A binder at this site had to cover exposed aromatic and aliphatic side chains while accommodating the charged groups between them, most of them acidic. Burying nonpolar surface is generally favorable, but stripping water from a carboxylate is costly unless it gains a polar partner. The target was a bacterial DUF2795 domain-containing protein.

Target sequence: MHGGKTTEKTPAGAEVASVLHPAGAPADTVGIQRLLGAIEYPVDRDALVMKALSGGAARGLVDVLRRLPDRWYTSPADVNRAIGDIE

Starting nanobody (VHH) sequence: QVQLVESGGGSVQAGGSLRLSCAASGVTSILDYMGWFRQAPGKQREFVAAIRLDSGSIYYADSVKGRFTITRDNAKNTMYLQMDSLKPEDTAVYYCNAGRLYSSSGNTNYWGQGTQVTVSS

Residues are numbered sequentially along each chain, not by an antibody scheme. All structures and outcomes were computed, and none was confirmed by experiment.

At the start, binder residues Y33, F47, A50, Y59 and L101 surrounded W72 in a target loop, while binder Y33, F37 and N97 covered P42 in another. Binder R52 formed a salt bridge with target D44, and CDR3 reached the target helix carrying A47, M50 and K51. Each trial made replacements in the best binder so far, called the template.

In trial 1, Y102W/S103G performed on a par with the template in silico. The CDR3 tryptophan kept the tyrosine's contacts with target A47 and M50 and also reached D46, while glycine gave up a marginal contact with target K51. The larger ring brought no net benefit in this pairing, and the starting design remained the template.

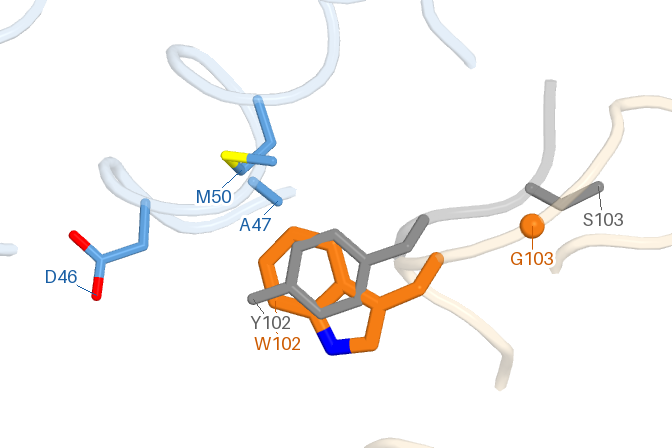
Y102W/S103G, with old side chains in gray, new in orange, and target D46, A47 and M50 in blue. Only one of the repeated predictions is pictured each time, with dashes for its possible hydrogen bonds; the text counts only contacts that most of the models share.

Trial 2, Y102N/N109F, also came out about level. N102 lost the tyrosine's hold on the target helix. Further along CDR3, F109 traded a hydrogen bond to the backbone of target Y41 for packing across E40, Y41 and P42. A loss at one position may have offset a gain at the other, and neither replacement was kept.

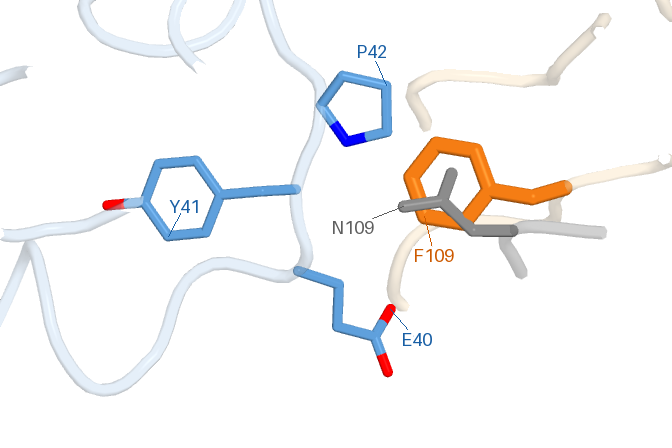
N109F beside target E40, Y41 and P42.

With T28V/D54S, trial 3 underperformed the template by a wide margin. Neither T28 in CDR1 nor D54 in CDR2 had touched the target consistently, yet the variant could not be placed on it reliably. The contacts did not explain this, though altered loop conformations are a possibility.

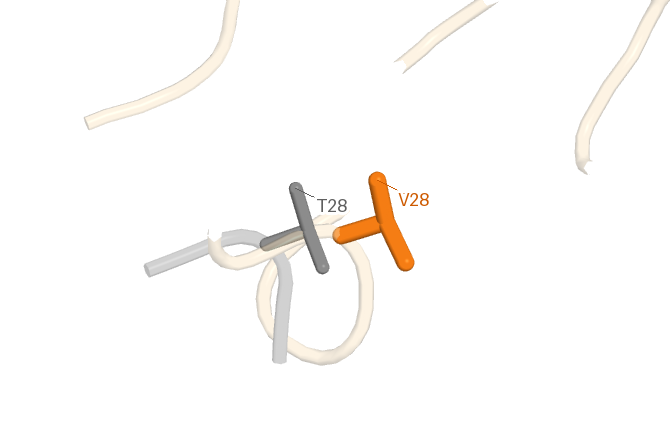
T28V, with no target residue near enough to draw.

Trial 4 introduced Y59T/L101D and fell far below the template, leaving the binding arrangement uncertain. Binder Y59 had rested against target D70 and W72, and L101 among target V43, A47 and W72. Putting a carboxylate in that nonpolar patch was plausibly costly, but so was removing the tyrosine ring.

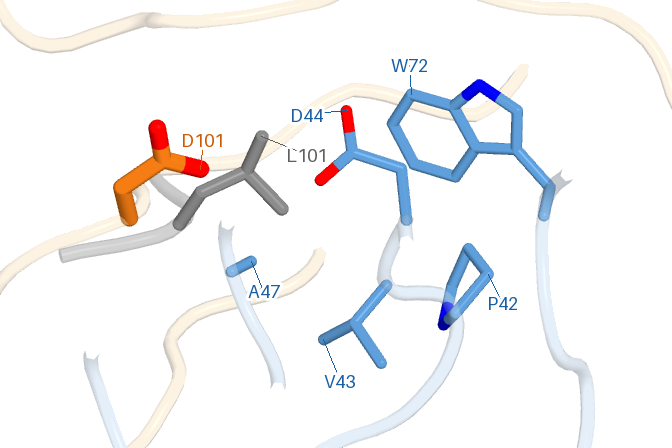
L101D, laid onto the template's pose, with target P42, V43, D44, A47 and W72.

In trial 5, G106P/N109I outperformed the template in silico. I109 lay across target E40, Y41 and P42, giving up the asparagine's hydrogen bond, while P106 only grazed target K51. Elsewhere, binder R52 gained a salt bridge to target D46, and binder Y102 a hydrogen bond to target D44. Broader nonpolar contact, a stiffer CDR3 or both could explain the gain. Both replacements entered the template.

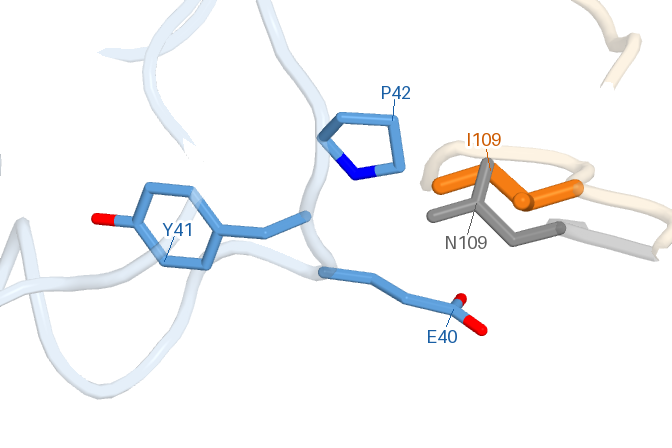
N109I beside target E40, Y41 and P42.

S105A/I109M, in trial 6, greatly underperformed the new template and yielded no dependable complex. Binder S105 had made a backbone hydrogen bond with target K51, which alanine could in principle retain. Flexible methionine may have fitted the target's E40 to P42 stretch less well than branched isoleucine, but its effect was not isolated.

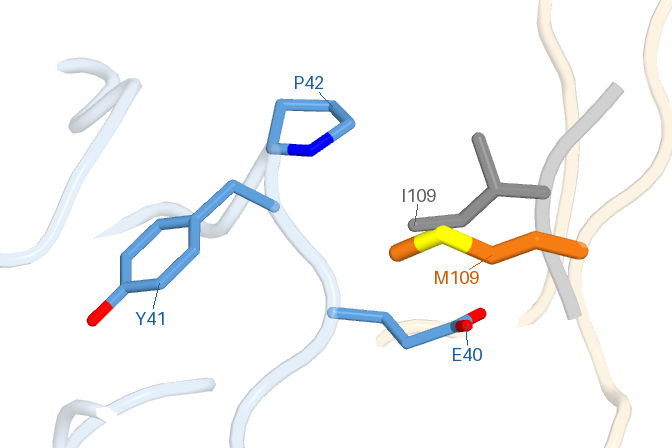
I109M beside target E40, Y41 and P42.

Trial 7 combined Y33Q/P106S and underperformed heavily. Q33 in CDR1 still met target W72, and S106 brushed target K51 as proline had. The losses lay in CDR2, where R52 parted from target D44, and Y59 from target D70 and W72. The ring or the proline may therefore have helped position other parts of the interface.

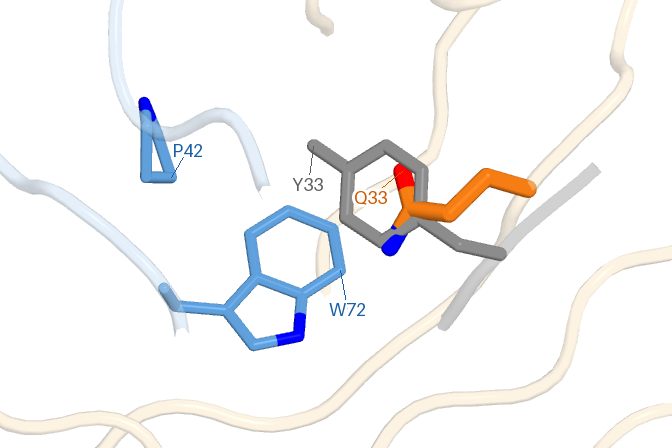
Y33Q with target P42 and W72.

For Y59I/S105L, trial 8, the result was again far below the template, with no trustworthy placement of the binder. Isoleucine removed the ring that had lain against target D70 and W72, and leucine added bulk near target K51. Either change of shape could have spoiled the fit.

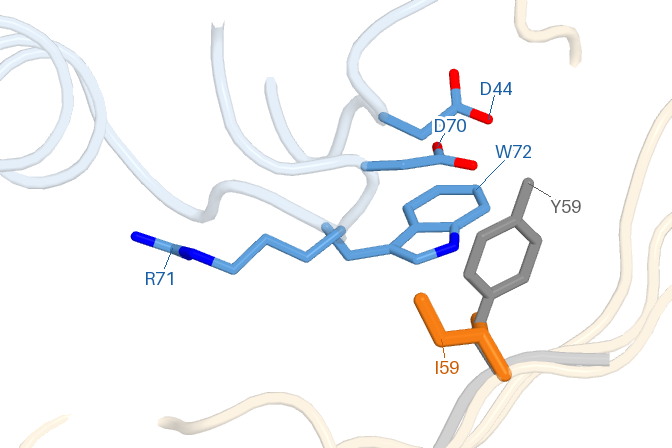
Y59I, laid onto the template's pose, with target D44, D70, R71 and W72.

Trial 9 introduced S57K/R100Q, which outperformed the template. Where serine had made no lasting contact, K57 in CDR2 formed a salt bridge with target D70. Binder Y59 gained a hydrogen bond to target D44 as binder Y102 lost its own, and binder R52 let go of target D46. Position 100 had no stable target contact before or after, so the new charge pair was the more visible explanation, though not a proven one. Both replacements were carried forward.

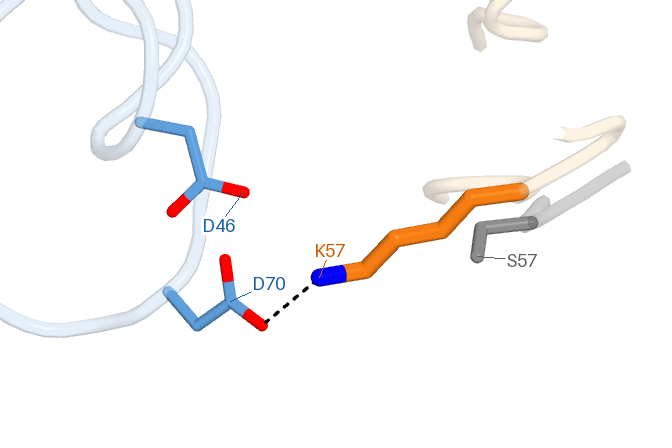
S57K with target D46 and D70.

In trial 10, Y102M/I109W underperformed by a large margin, although both new side chains engaged the target. M102 lay against target D46, A47 and M50, and W109 added a hydrogen bond to target E40. However, binder N97, L101 and T108 lost contacts with target P42, A47 and E40, respectively. The bulky indole may have displaced its neighbors.

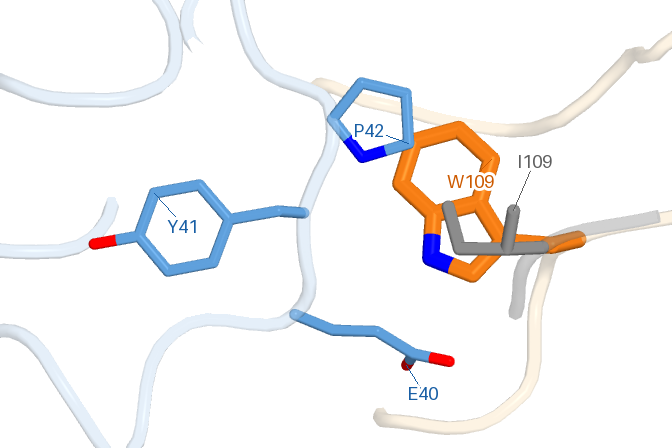
I109W beside target E40, Y41 and P42.

Trial 11 restored starting residues with K57S/P106G and fell well short of the template, a large drop. The salt bridge to target D70 vanished, as did binder Y59's contacts with target D44. Glycine skimmed target E40 just as proline had. The lost charge pair probably mattered, and a looser CDR3 may have contributed.

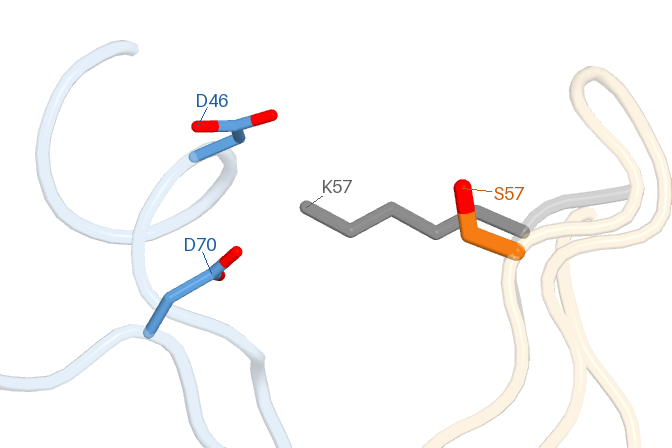
K57S with target D46 and D70.

R52K/P106Y sharply underperformed in trial 12. The binder settled in a different pose, with K52 pairing with target D46 instead of D44 and Y106 finding no regular partner. Keeping the positive charge at position 52 was not enough to preserve the arrangement, at least when the proline was also replaced.

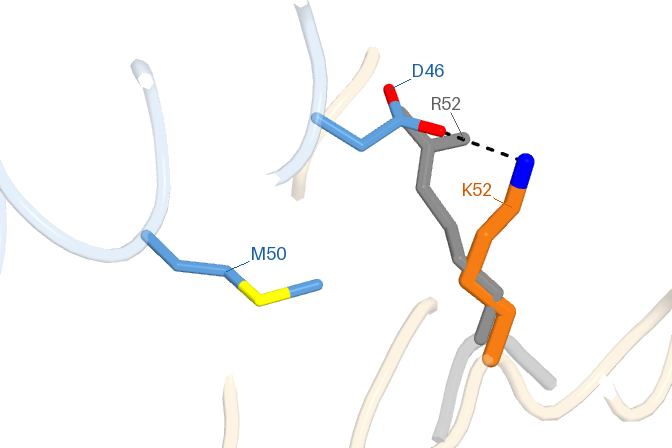
R52K, with the old binder laid onto the new pose, near target D46 and M50.

Trial 13, Q100R/I109Q, underperformed the template. R100, like the glutamine before it, had no persistent target contact. Q109 still met target Y41 and P42 but no longer E40, suggesting that a polar amide suited this surface less well than isoleucine, though an indirect effect of the arginine remained possible.

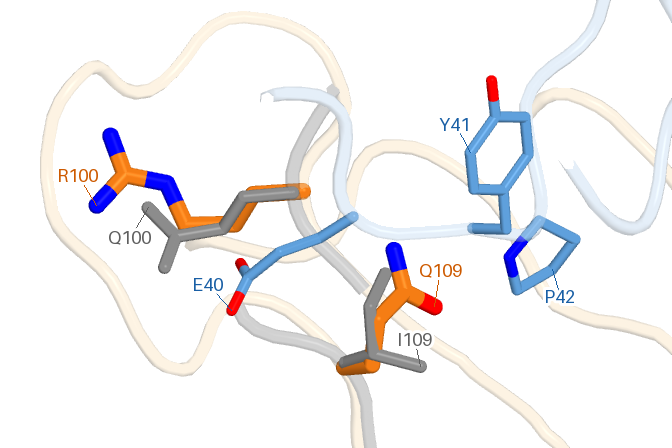
I109Q/Q100R with target E40, Y41 and P42.

With K57S/L101F, trial 14 fared far worse than the template in silico, and no well-defined complex emerged. Serine removed the charge that had paired with target D70. Phenylalanine may also have been too large for the leucine's niche among target V43, A47 and W72, but the two effects could not be separated.

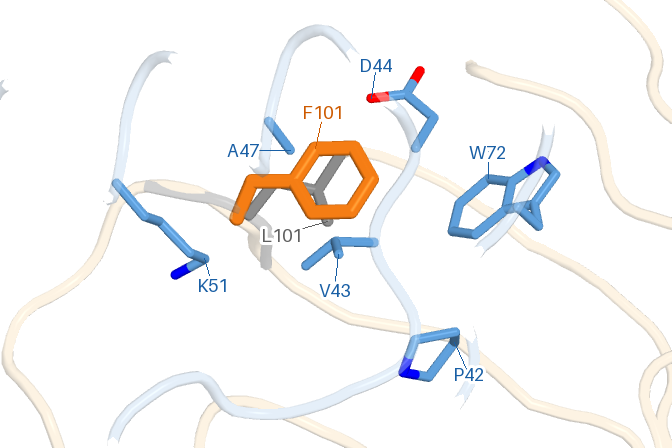
L101F among target P42, V43, D44, A47, K51 and W72.

In trial 15, R52T/Y59Q underperformed. T52 hardly reached target D44 and could not replace the arginine's salt bridge. Q59 hydrogen-bonded to target D70 and W72 but lacked the tyrosine's contacts with D44 and R71. New hydrogen bonds, including one from binder Y102 to target D44, apparently did not make up for the charge and the ring.

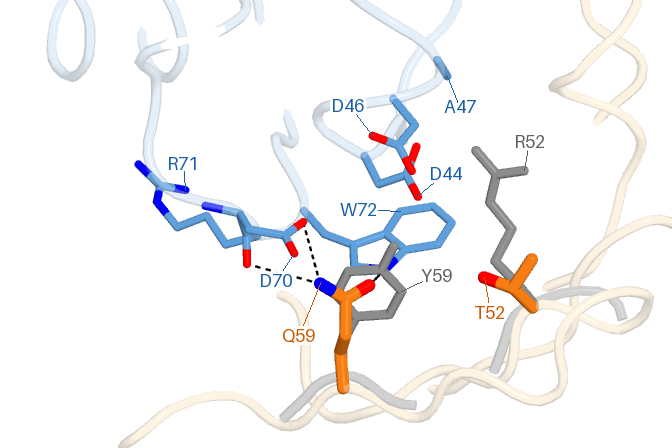
Y59Q/R52T with target D44, D46, A47, D70, R71 and W72.

Trial 16 paired K57S/I109N and greatly underperformed the template. N109 recovered its hydrogen bond to the backbone of target Y41 but lost the isoleucine's packing. As in trial 11, the salt bridge to target D70 disappeared together with binder Y59's contacts to target D44, hinting that K57 helped seat the tyrosine.

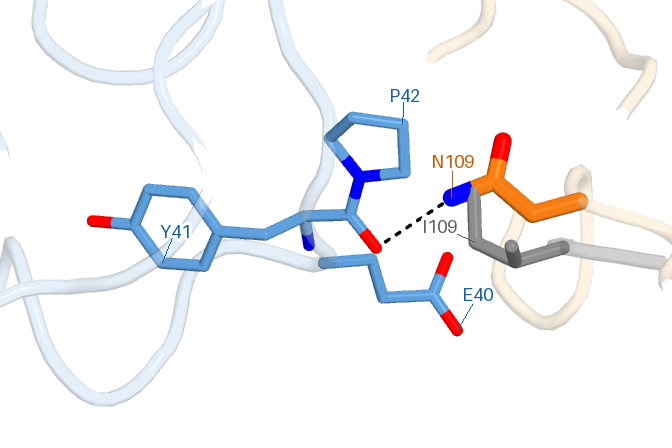
I109N beside target E40, Y41 and P42.

A50M/T108K roughly matched the template in trial 17 and was not adopted. M50 in CDR2 rested on target W72 as alanine had, so there seemed to be room for a longer side chain. K108 lost the threonine's hydrogen bonds to target E40, which were either dispensable or compensated for.

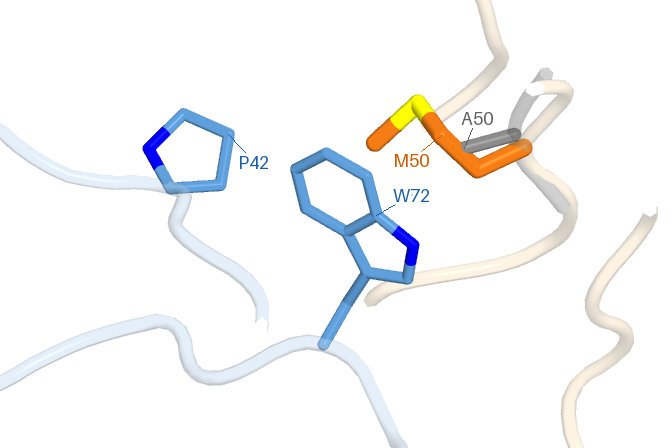
A50M with target P42 and W72.

In trial 18, R52L/Y102D underperformed severely, and the binder's position could not be assigned with confidence. Leucine removed the salt bridge to target D44, while aspartate replaced a ring that had covered target A47 and M50. Both made the binder more negative opposite an acidic surface, a plausible cause of the drop.

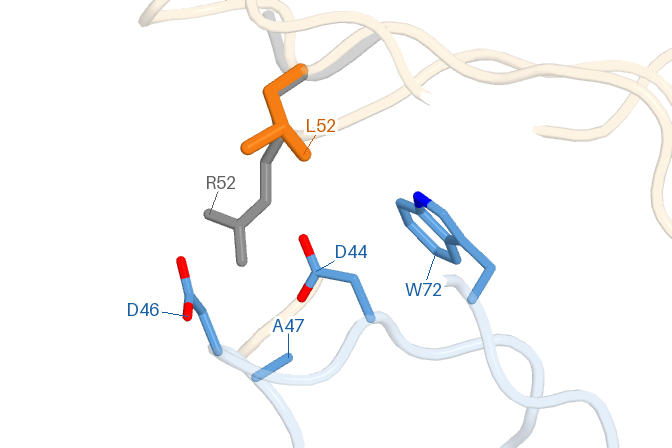
R52L, laid onto the template's pose, with target D44, D46, A47 and W72.

The best design overall came from trial 9. It carried S57K/R100Q/G106P/N109I, far outperformed the starting nanobody in silico, and had a confidently predicted interface.

Final sequence: QVQLVESGGGSVQAGGSLRLSCAASGVTSILDYMGWFRQAPGKQREFVAAIRLDSGKIYYADSVKGRFTITRDNAKNTMYLQMDSLKPEDTAVYYCNAGQLYSSSPNTIYWGQGTQVTVSS

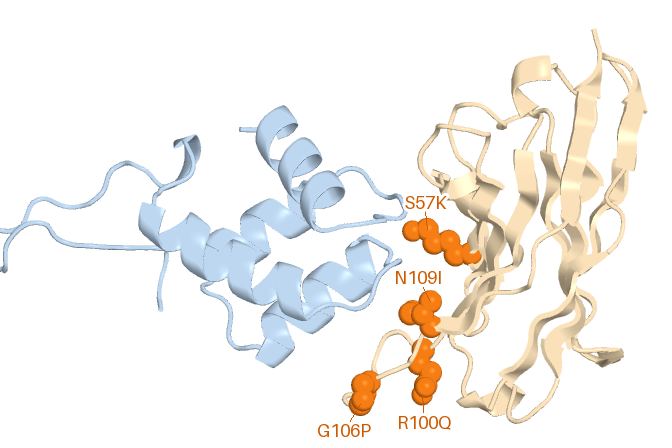
The final complex, with the target in pale blue, the binder in pale orange, and side chains that differ from the start as orange spheres.

The predictions favored a binder that covered target W72 and P42 and met the nearby acids with positive charge. Binder Y33, F37, F47 and Y59 supplied aromatic surface, and L101 an aliphatic side chain between target V43, A47 and W72. In CDR2, the preferred arrangement had arginine at 52 for target D44, lysine at 57 for target D70, and tyrosine at 59 touching both. In CDR3, it had a compact, branched isoleucine at 109 along target E40 to P42, accompanied by proline at 106. Binder positions 50, 102, 103 and 108 tolerated some variation without a net gain.

The predictions disfavored variants that removed those CDR2 charges, replaced Y33, Y59 or P106, or put aspartate at 101 or 102. Extra bulk at 101 or 109 brought no advantage, and even residues outside the interface were not always safe to change. Because every trial changed two residues, these preferences remain inferences from pairs of replacements.